# Nanobody edits against a Klebsiella pneumoniae glycosyltransferase

The target is beta-1,6-N-acetylglucosaminyltransferase from Klebsiella pneumoniae, possibly one domain of it: MKKIFCITCHKISNALSITVEYLSSFSENTILIHVDKKSKIEGFYNLLHFNKDNVVFIPDRIDVTWGTYSQIQASLNLFNKALEYDFDYLFYCQEMISHAYQMNKLMCN

The starting nanobody, numbered sequentially along its chain, is: QVQLVESGGALVQPGGSLRLSCAASGFTLYDYELRWYRQAPGKEREWVAGMIIRDDFTSYEDSVKGRFTISRDDARNTVYLQMNSLKPEDTAVYYCNVPGMGNYWGQGTQVTVSS

Modelled complex:
Amino acid sequence: MKKIFCITCHKISNALSITVEYLSSFSENTILIHVDKKSKIEGFYNLLHFNKDNVVFIPDRIDVTWGTYSQIQASLNLFNKALEYDFDYLFYCQEMISHAYQMNKLMCN
Amino acid sequence: QVQLVESGGALVQPGGSLRLSCAASGFTLYDYELRWYRQAPGKEREWVAGMIIRDDFTSYEDSVKGRFTISRDDARNTVYLQMNSLKPEDTAVYYCNVPGMGNYWGQGTQVTVSS
Repeated sequence: MKKIFCITCHKISNALSITVEYLSSFSENTILIHVDKKSKIEGFYNLLHFNKDNVVFIPDRIDVTWGTYSQIQASLNLFNKALEYDFDYLFYCQEMISHAYQMNKLMCN
Repeated sequence: QVQLVESGGALVQPGGSLRLSCAASGFTLYDYELRWYRQAPGKEREWVAGMIIRDDFTSYEDSVKGRFTISRDDARNTVYLQMNSLKPEDTAVYYCNVPGMGNYWGQGTQVTVSS
């Protein structure tokens, strides 16, 4: 069963790293990552994809500003890239920040 | 219709140089990530280098840093791997890969570094 996980992010976090490591351990999964254009890609690339061909960074990155069309545009770019794959299910994952202890949490729907 | 074709593999002496090519057809590389992998006999395939063309970003596995360089020719829709200061442990079949487009691989090209 082929699953695509579309992830948006702007910084490295434990939640992002753990989630990508786990999801990519299943060879039928594909993990598509949109890194905010404001962020440097090097840290994400070196940490998250090493030796895994099912973790894919989309090159057409959007400079995301909260409350603007750019949030939708980043999601649309991910979904358009996902259409290039053969899949049974598509999941959209986004990072949430807990206000209590600055904890980051990745939510996939 | 979508193809990746590697070329340039050869037998070369230690300390020598070689340039591999990965030519793409059916799509434009500019919108994708391209990776180089290698596989020696009896070993698992390992990542060697990658490029995100739109970002002009390259990254290399530690054992090849400073010796291998990715470059591109957008007019020819081709990415190159320049391999310098070659060592016997660099002997492998080299593959280019575009994980986008549904995860495409080339056929591979043999590099042999031997006295």

Every structure and binding outcome here comes from prediction, and none is measured.

Round 1. Once G102→L is introduced in CDR3, the nanobody is predicted to become a weaker binder. Its G102 only grazes the target's E84 and Y85, and with leucine the complex cannot be modelled reliably. Glycine takes little room and allows backbone angles that other residues resist, and the loop may need either property here. The starting design remains the running best.

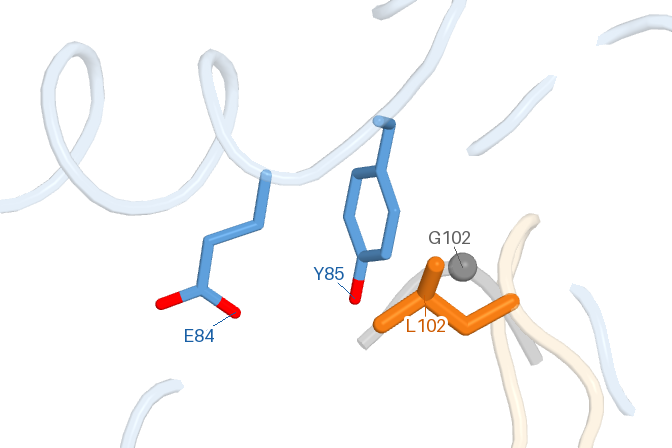
The G102→L edit beside target E84 and Y85, with the old side chain in gray, the new one in orange and target residues in blue. Here and below, any dashes link polar atoms that lie close in one sampled model; some don't hold up in repeat predictions, and the text doesn't count them.

Round 2. With G50→I in CDR2 and G102→M in CDR3, predicted affinity worsens greatly. The binder's G50 lies at the edge of target Y45, and its G102 at the edge of target E84 and Y85. No dependable binding arrangement emerges for the variant. Both edits add bulk where there was no side chain, so crowding is plausible, but neither can be singled out. Both are discarded.

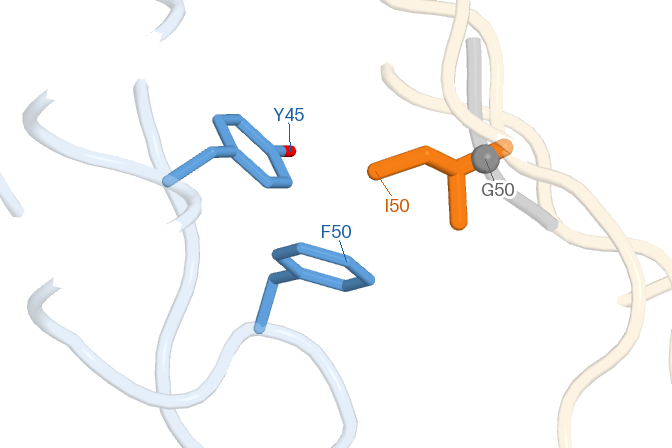
The G50→I edit with target Y45 and F50.

Round 3. In predicted binding, the variant with D55→T in CDR2 and G100→V in CDR3 is severely impaired. The binder's D55 forms a salt bridge with target R61, while its G100 brushes target V56 and Y85. Threonine removes the charge that the bridge needs, and valine restricts a flexible stretch of backbone. Either could explain why the variant finds no convincing placement, and neither is kept.

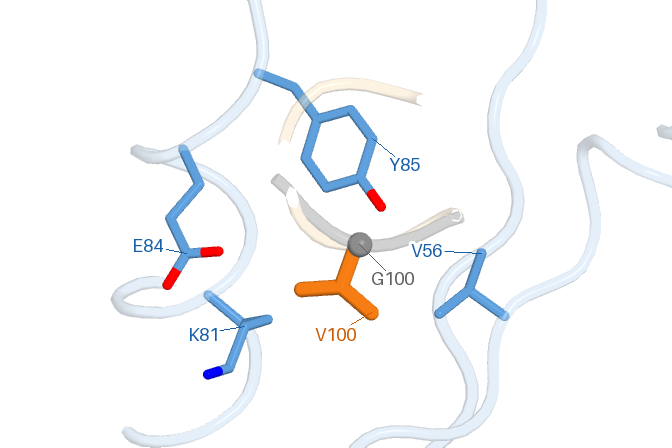
The G100→V edit with target V56, K81, E84 and Y85.

Round 4. The F57→W change in CDR2 hurts predicted binding badly. The binder's F57 rests against I41, E42 and Y45 on a target helix. Tryptophan is also aromatic, but its double ring is larger and carries a polar NH, and the modelled complex becomes uncertain. The site may be closely matched to a plain phenyl ring, so phenylalanine stays.

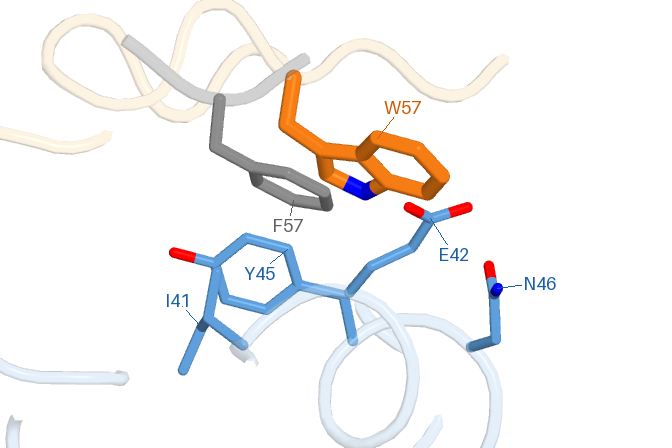
The F57→W edit with target I41, E42, Y45 and N46.

Round 5. Once R35→Y in CDR1 and G50→A in CDR2 are introduced, the nanobody is expected to bind much more weakly. Its R35 lies against target H49 and hydrogen-bonds to the backbone of target K52 and V55, while its G50 just reaches target Y45. The variant has no trustworthy modelled position. Tyrosine cannot reproduce arginine's fan of hydrogen-bond donors, although the added methyl at position 50 may also contribute. The pair is dropped.

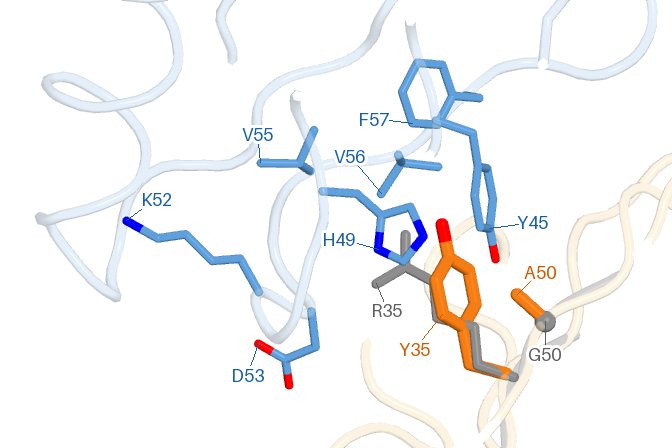
The R35→Y and G50→A variant laid onto the earlier design's pose, with target Y45, H49, K52 and V55 among the residues drawn.

Round 6. With Y32→V in CDR1, predicted affinity improves. The binder's Y32 leans on target E84 and hydrogen-bonds to it, whereas valine makes only glancing contact with target P59. The binder's P99 also loses its backbone hydrogen bond to target Y85. These losses do not explain the gain, though a smaller residue may let the neighbouring loops settle more comfortably. The V32 design becomes the running best.

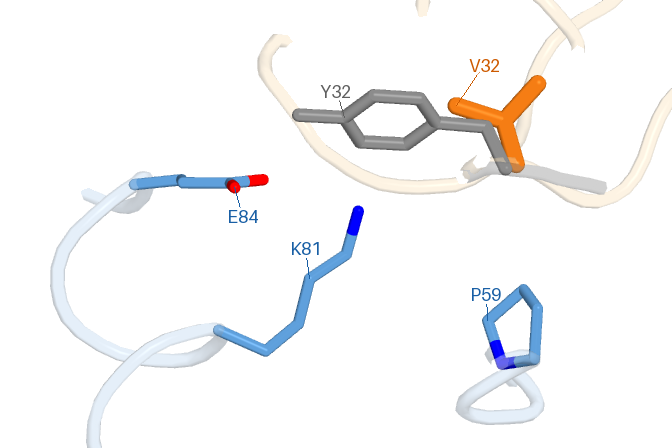
The Y32→V edit with target P59, K81 and E84.

Round 7. As far as predicted binding goes, the R54→G variant in CDR2 is heavily impaired. The binder's R54 lies along P59 and D60 in a target loop and forms a salt bridge with D60. Glycine offers neither the long side chain nor the charge, and it loosens the backbone. The lack of a credible complex suggests that arginine helps anchor this loop, and it is retained.

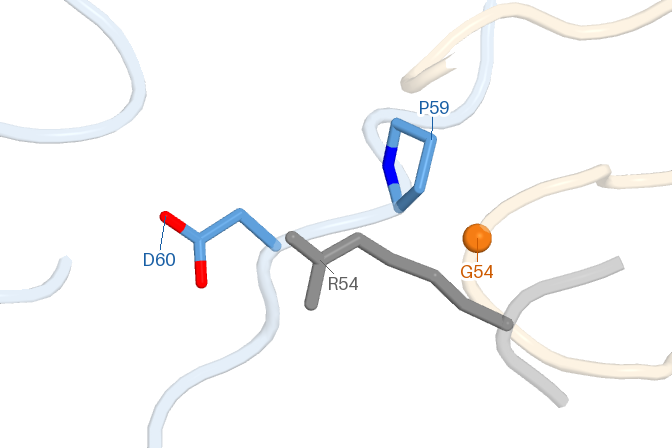
The R54→G edit with target P59 and D60.

Round 8. The combined change of E33→T in CDR1 and F57→Y in CDR2 hurts predicted binding severely. Both binder residues meet target Y45: E33 touches it and hydrogen-bonds to it, and F57 covers it along with target I41 and E42. Threonine shortens one partner and tyrosine adds a hydroxyl to the other. The variant cannot be placed with confidence, and this round cannot apportion the loss. Neither edit goes forward.

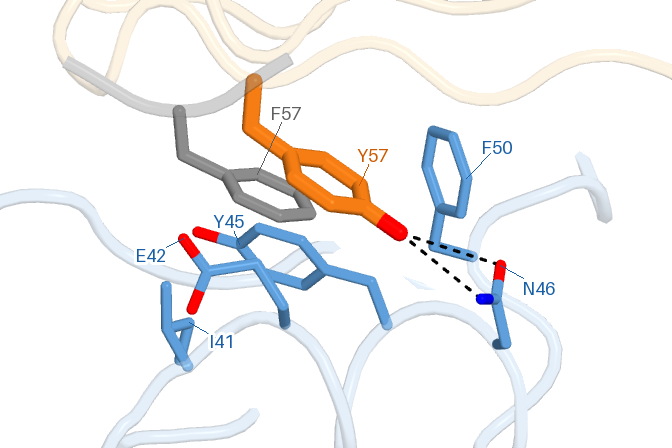
The F57→Y edit with target I41, E42, Y45, N46 and F50.

Round 9. Once E33→V is introduced in CDR1, the nanobody becomes a far weaker binder in the prediction. Valine cannot replace the hydrogen bond from the binder's glutamate to target Y45, and no reliable complex results. Like the threonine of round 8, it is short and branches near the backbone. The position probably needs glutamate's reach and its ability to accept hydrogen bonds, and E33 stays.

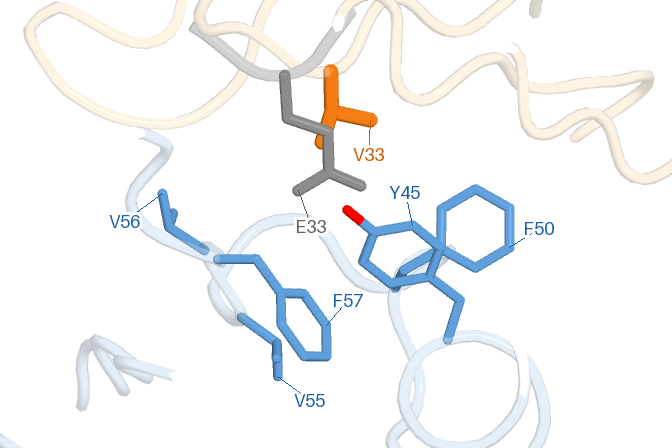
The E33→V edit with target Y45, F50, V55, V56 and F57.

Round 10. With M101→G in CDR3, computed affinity improves. In the running best, the binder's M101 presses against target E84. Glycine only skims target E84 and Y85, while the framework residue W47 gains contact with target N51. Methionine's greasy side chain is an indifferent partner for glutamate, and removing it may let CDR3 follow the surface more easily. G101 joins V32 in the running best.

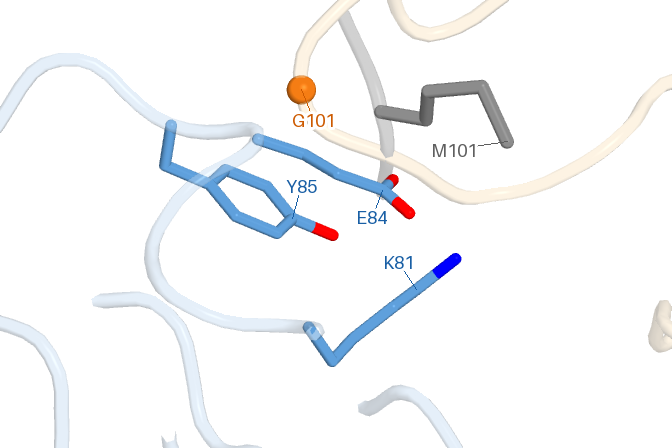
The M101→G edit with target K81, E84 and Y85.

Round 11. In predicted binding, the N103→G variant in CDR3 is essentially unchanged. The binder's N103 meets target D53 in the starting design, but it has no lasting target contact in the running best, and glycine has none either. The framework residue R45 loses its salt bridge to target D53 at no evident cost, which suggests that this bridge is dispensable. The running best stays as it is.

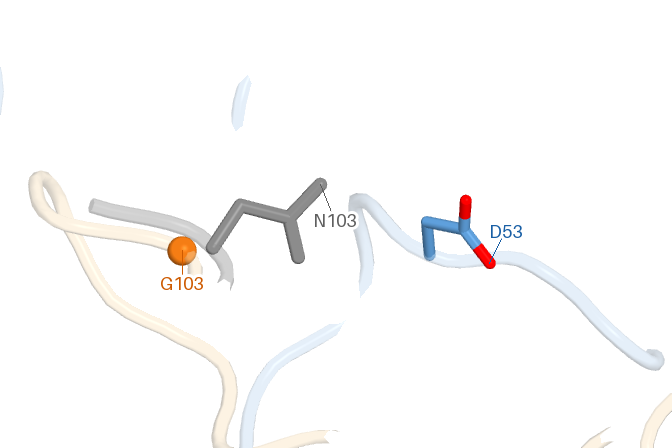
The N103→G edit with target D53.

Round 12. The G101→D change in CDR3 hurts predicted binding greatly. Where glycine only skims the target, the binder's D101 lies against target Y85, hydrogen-bonds to it through the backbone, and bonds to the backbone of target D86. Elsewhere, binder I52 gains contact with target I41, and binder P99 and N103 engage target D53. The binder loses R45's salt bridge to target D53, D55's contact with target I41 and G100's backbone hydrogen bond to target Y85.

Aspartate places a negative charge near the target's acidic E84 and D86, and it limits the loop's freedom. Since methionine also fares worse than glycine, the position may do best without a side chain. G101 is kept.

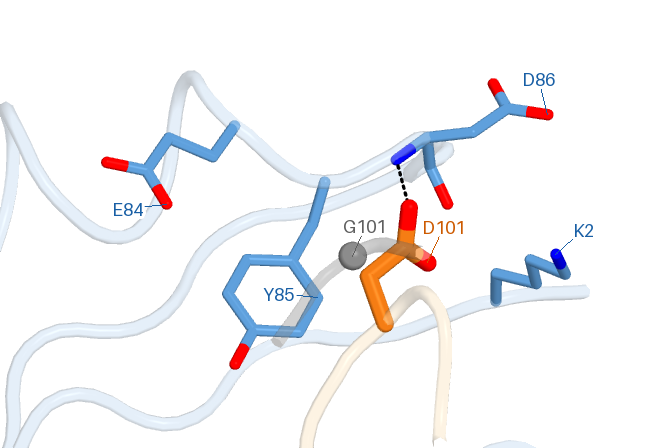
The G101→D edit with target K2, E84, Y85 and D86.

Round 13. Once D55→T and F57→T are introduced in CDR2, the nanobody is predicted to bind far more weakly. Its D55 now touches target I41 as well as pairing with target R61, and its F57 covers target I41, E42 and Y45. The two threonines remove a charge and an aromatic surface together, leaving no well-supported placement. Their separate effects are unknown, and both are discarded.

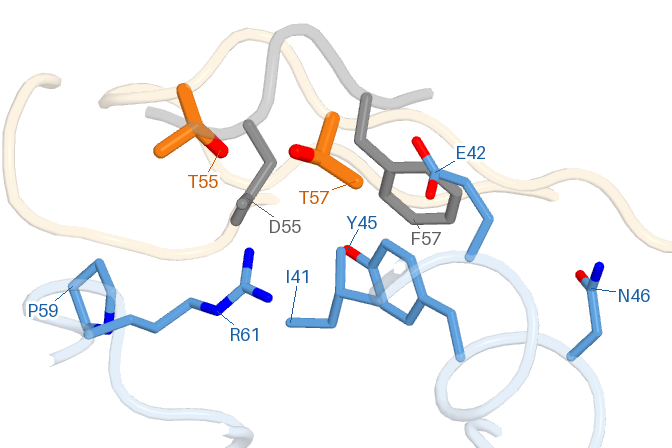
The D55→T and F57→T edits with target I41, E42, Y45, N46, P59 and R61.

Round 14. With F57→Y alone in CDR2, predicted affinity worsens sharply. The binder's tyrosine meets the same target residues as phenylalanine, I41, E42 and Y45, and binder I52 gains contact with target I41. The contacts therefore do not account for the loss. One possibility is that the hydroxyl sheds water without finding a good partner. Together with round 4, this suggests little tolerance for a larger or more polar ring, and F57 stays.

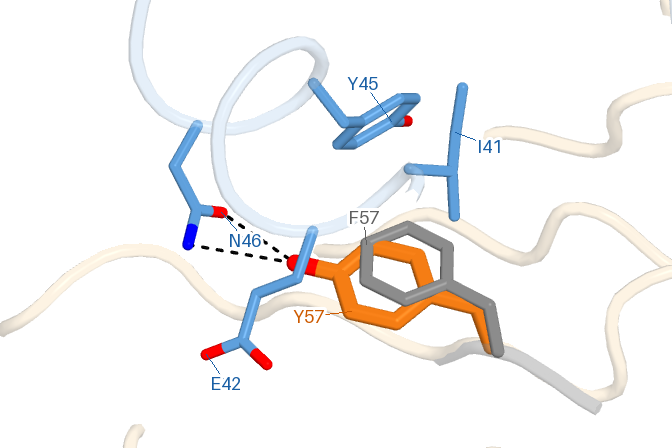
The F57→Y edit with target I41, E42, Y45 and N46.

Round 15. In terms of predicted binding, the G100→V variant in CDR3 is greatly impaired. In the running best, the binder's G100 makes a backbone hydrogen bond to target Y85. Valine's branched side chain may crowd the site or disfavor the loop shape that presents this bond, and the modelled complex is unreliable. The edit is thus damaging without the D55→T that accompanies it in round 3, and it is dropped.

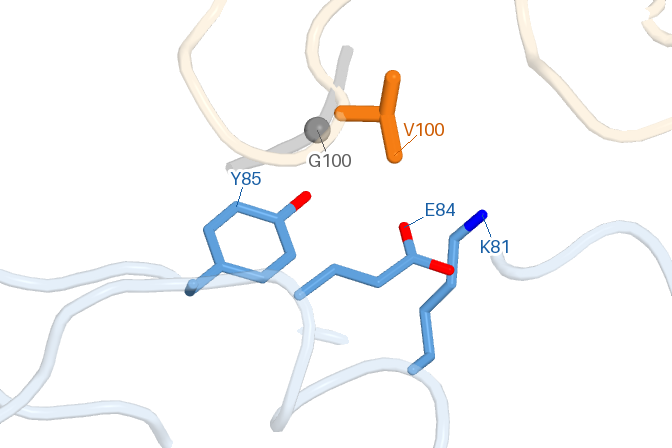
The G100→V edit with target K81, E84 and Y85.

Round 16. The S59→W change in CDR2 hurts predicted binding severely. The binder's S59 fits against target Y45 and hydrogen-bonds to target N46. Tryptophan removes the small hydroxyl and puts a bulky ring system beside the helix, and no convincing complex is found. A lack of room, the lost bond or both may be responsible. Serine remains.

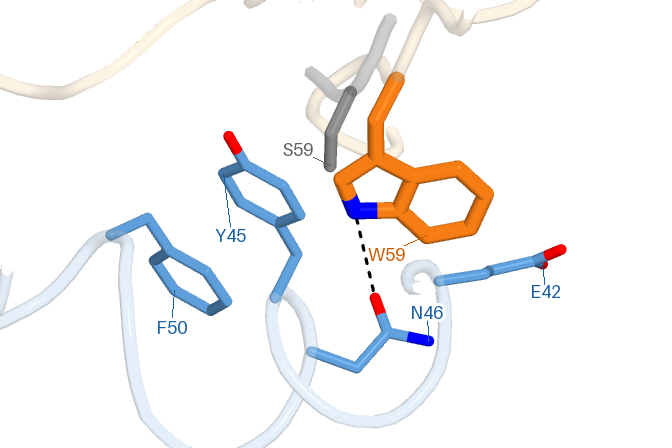
The S59→W edit with target E42, Y45, N46 and F50.

Round 17. Once N97→K and N103→G are introduced in CDR3, the nanobody is predicted to become a tighter binder. Neither position holds a persistent contact with the target, before or after. Because N103→G alone is neutral on the same design in round 11, the gain points to lysine, by itself or in concert with glycine. It might influence the loop's shape or attract acidic target residues from a distance, but the contacts show no mechanism. Both edits enter the running best.

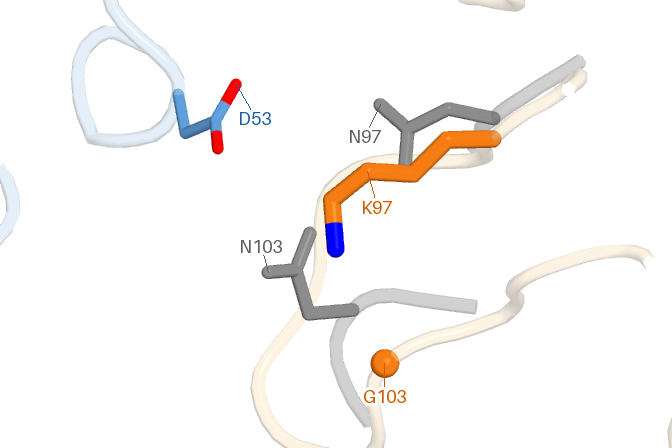
The N97→K and N103→G edits with target D53.

Round 18. With R54→L and D55→Y in CDR2, expected affinity worsens greatly. The binder's R54 lies over target P59 and pairs with target D60, while its D55 touches target I41 and pairs with target R61. Leucine and tyrosine offer nonpolar surface but can form neither salt bridge, and the variant's position on the target is left unresolved. The result is consistent with a need for complementary charges, though it does not separate the edits. Neither is kept.

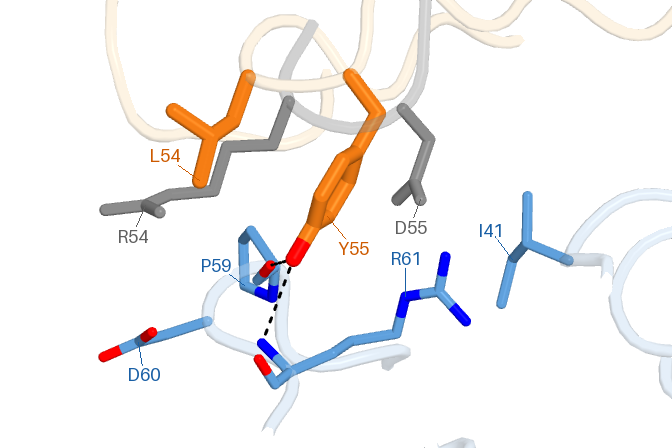
The R54→L and D55→Y edits with target I41, P59, D60 and R61.

The best design overall carries Y32→V, N97→K, M101→G and N103→G. It is predicted to bind far better than the starting nanobody, with moderate confidence in the modelled interface. Its sequence is: QVQLVESGGALVQPGGSLRLSCAASGFTLYDVELRWYRQAPGKEREWVAGMIIRDDFTSYEDSVKGRFTISRDDARNTVYLQMNSLKPEDTAVYYCKVPGGGGYWGQGTQVTVSS

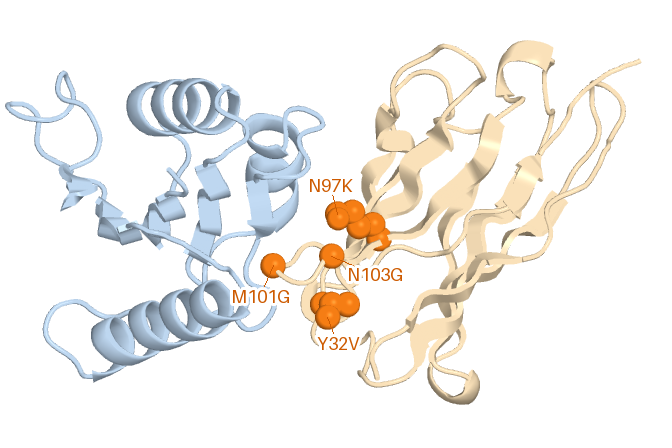
The whole final complex, with the target in pale blue, the binder in pale orange and the side chains that differ from the start as orange spheres.

The predictions favor a binder that fits closely around Y45 on the target's helix. Binder position 57 does best with phenylalanine, which covers target I41, E42 and Y45. Position 33 favors glutamate, which hydrogen-bonds to target Y45 and, in the final model, to the backbone of target F57. Position 59 favors a small polar serine facing target N46. The binder's W47 and I52 add nonpolar contact around the same tyrosine, although neither is varied.

Around this centre, the predictions favor complementary polar groups. Binder R54 pairs with target D60, and binder D55 with target R61. Binder R35 hydrogen-bonds to target H49 and the backbone of target V55, and binder Y37 to target D53. Of these, only R54 is tested alone. D55, R35 and the glycine at position 50 are changed only in paired edits, so the case for keeping them is less direct.

Near target K81, E84 and Y85, the predictions favor a lean CDR3 that binds through its backbone at P99 and G100, with glycine at positions 100 to 102. They also favor valine over tyrosine at binder position 32, and lysine at 97 alongside glycine at 103. They disfavor larger rings at 57, bulk at 59 or along the glycine stretch, aspartate at 101, and removal of the charged side chains at 33 and 54. On this target, predicted gains come from keeping the central contacts and adjusting the residues at their margins.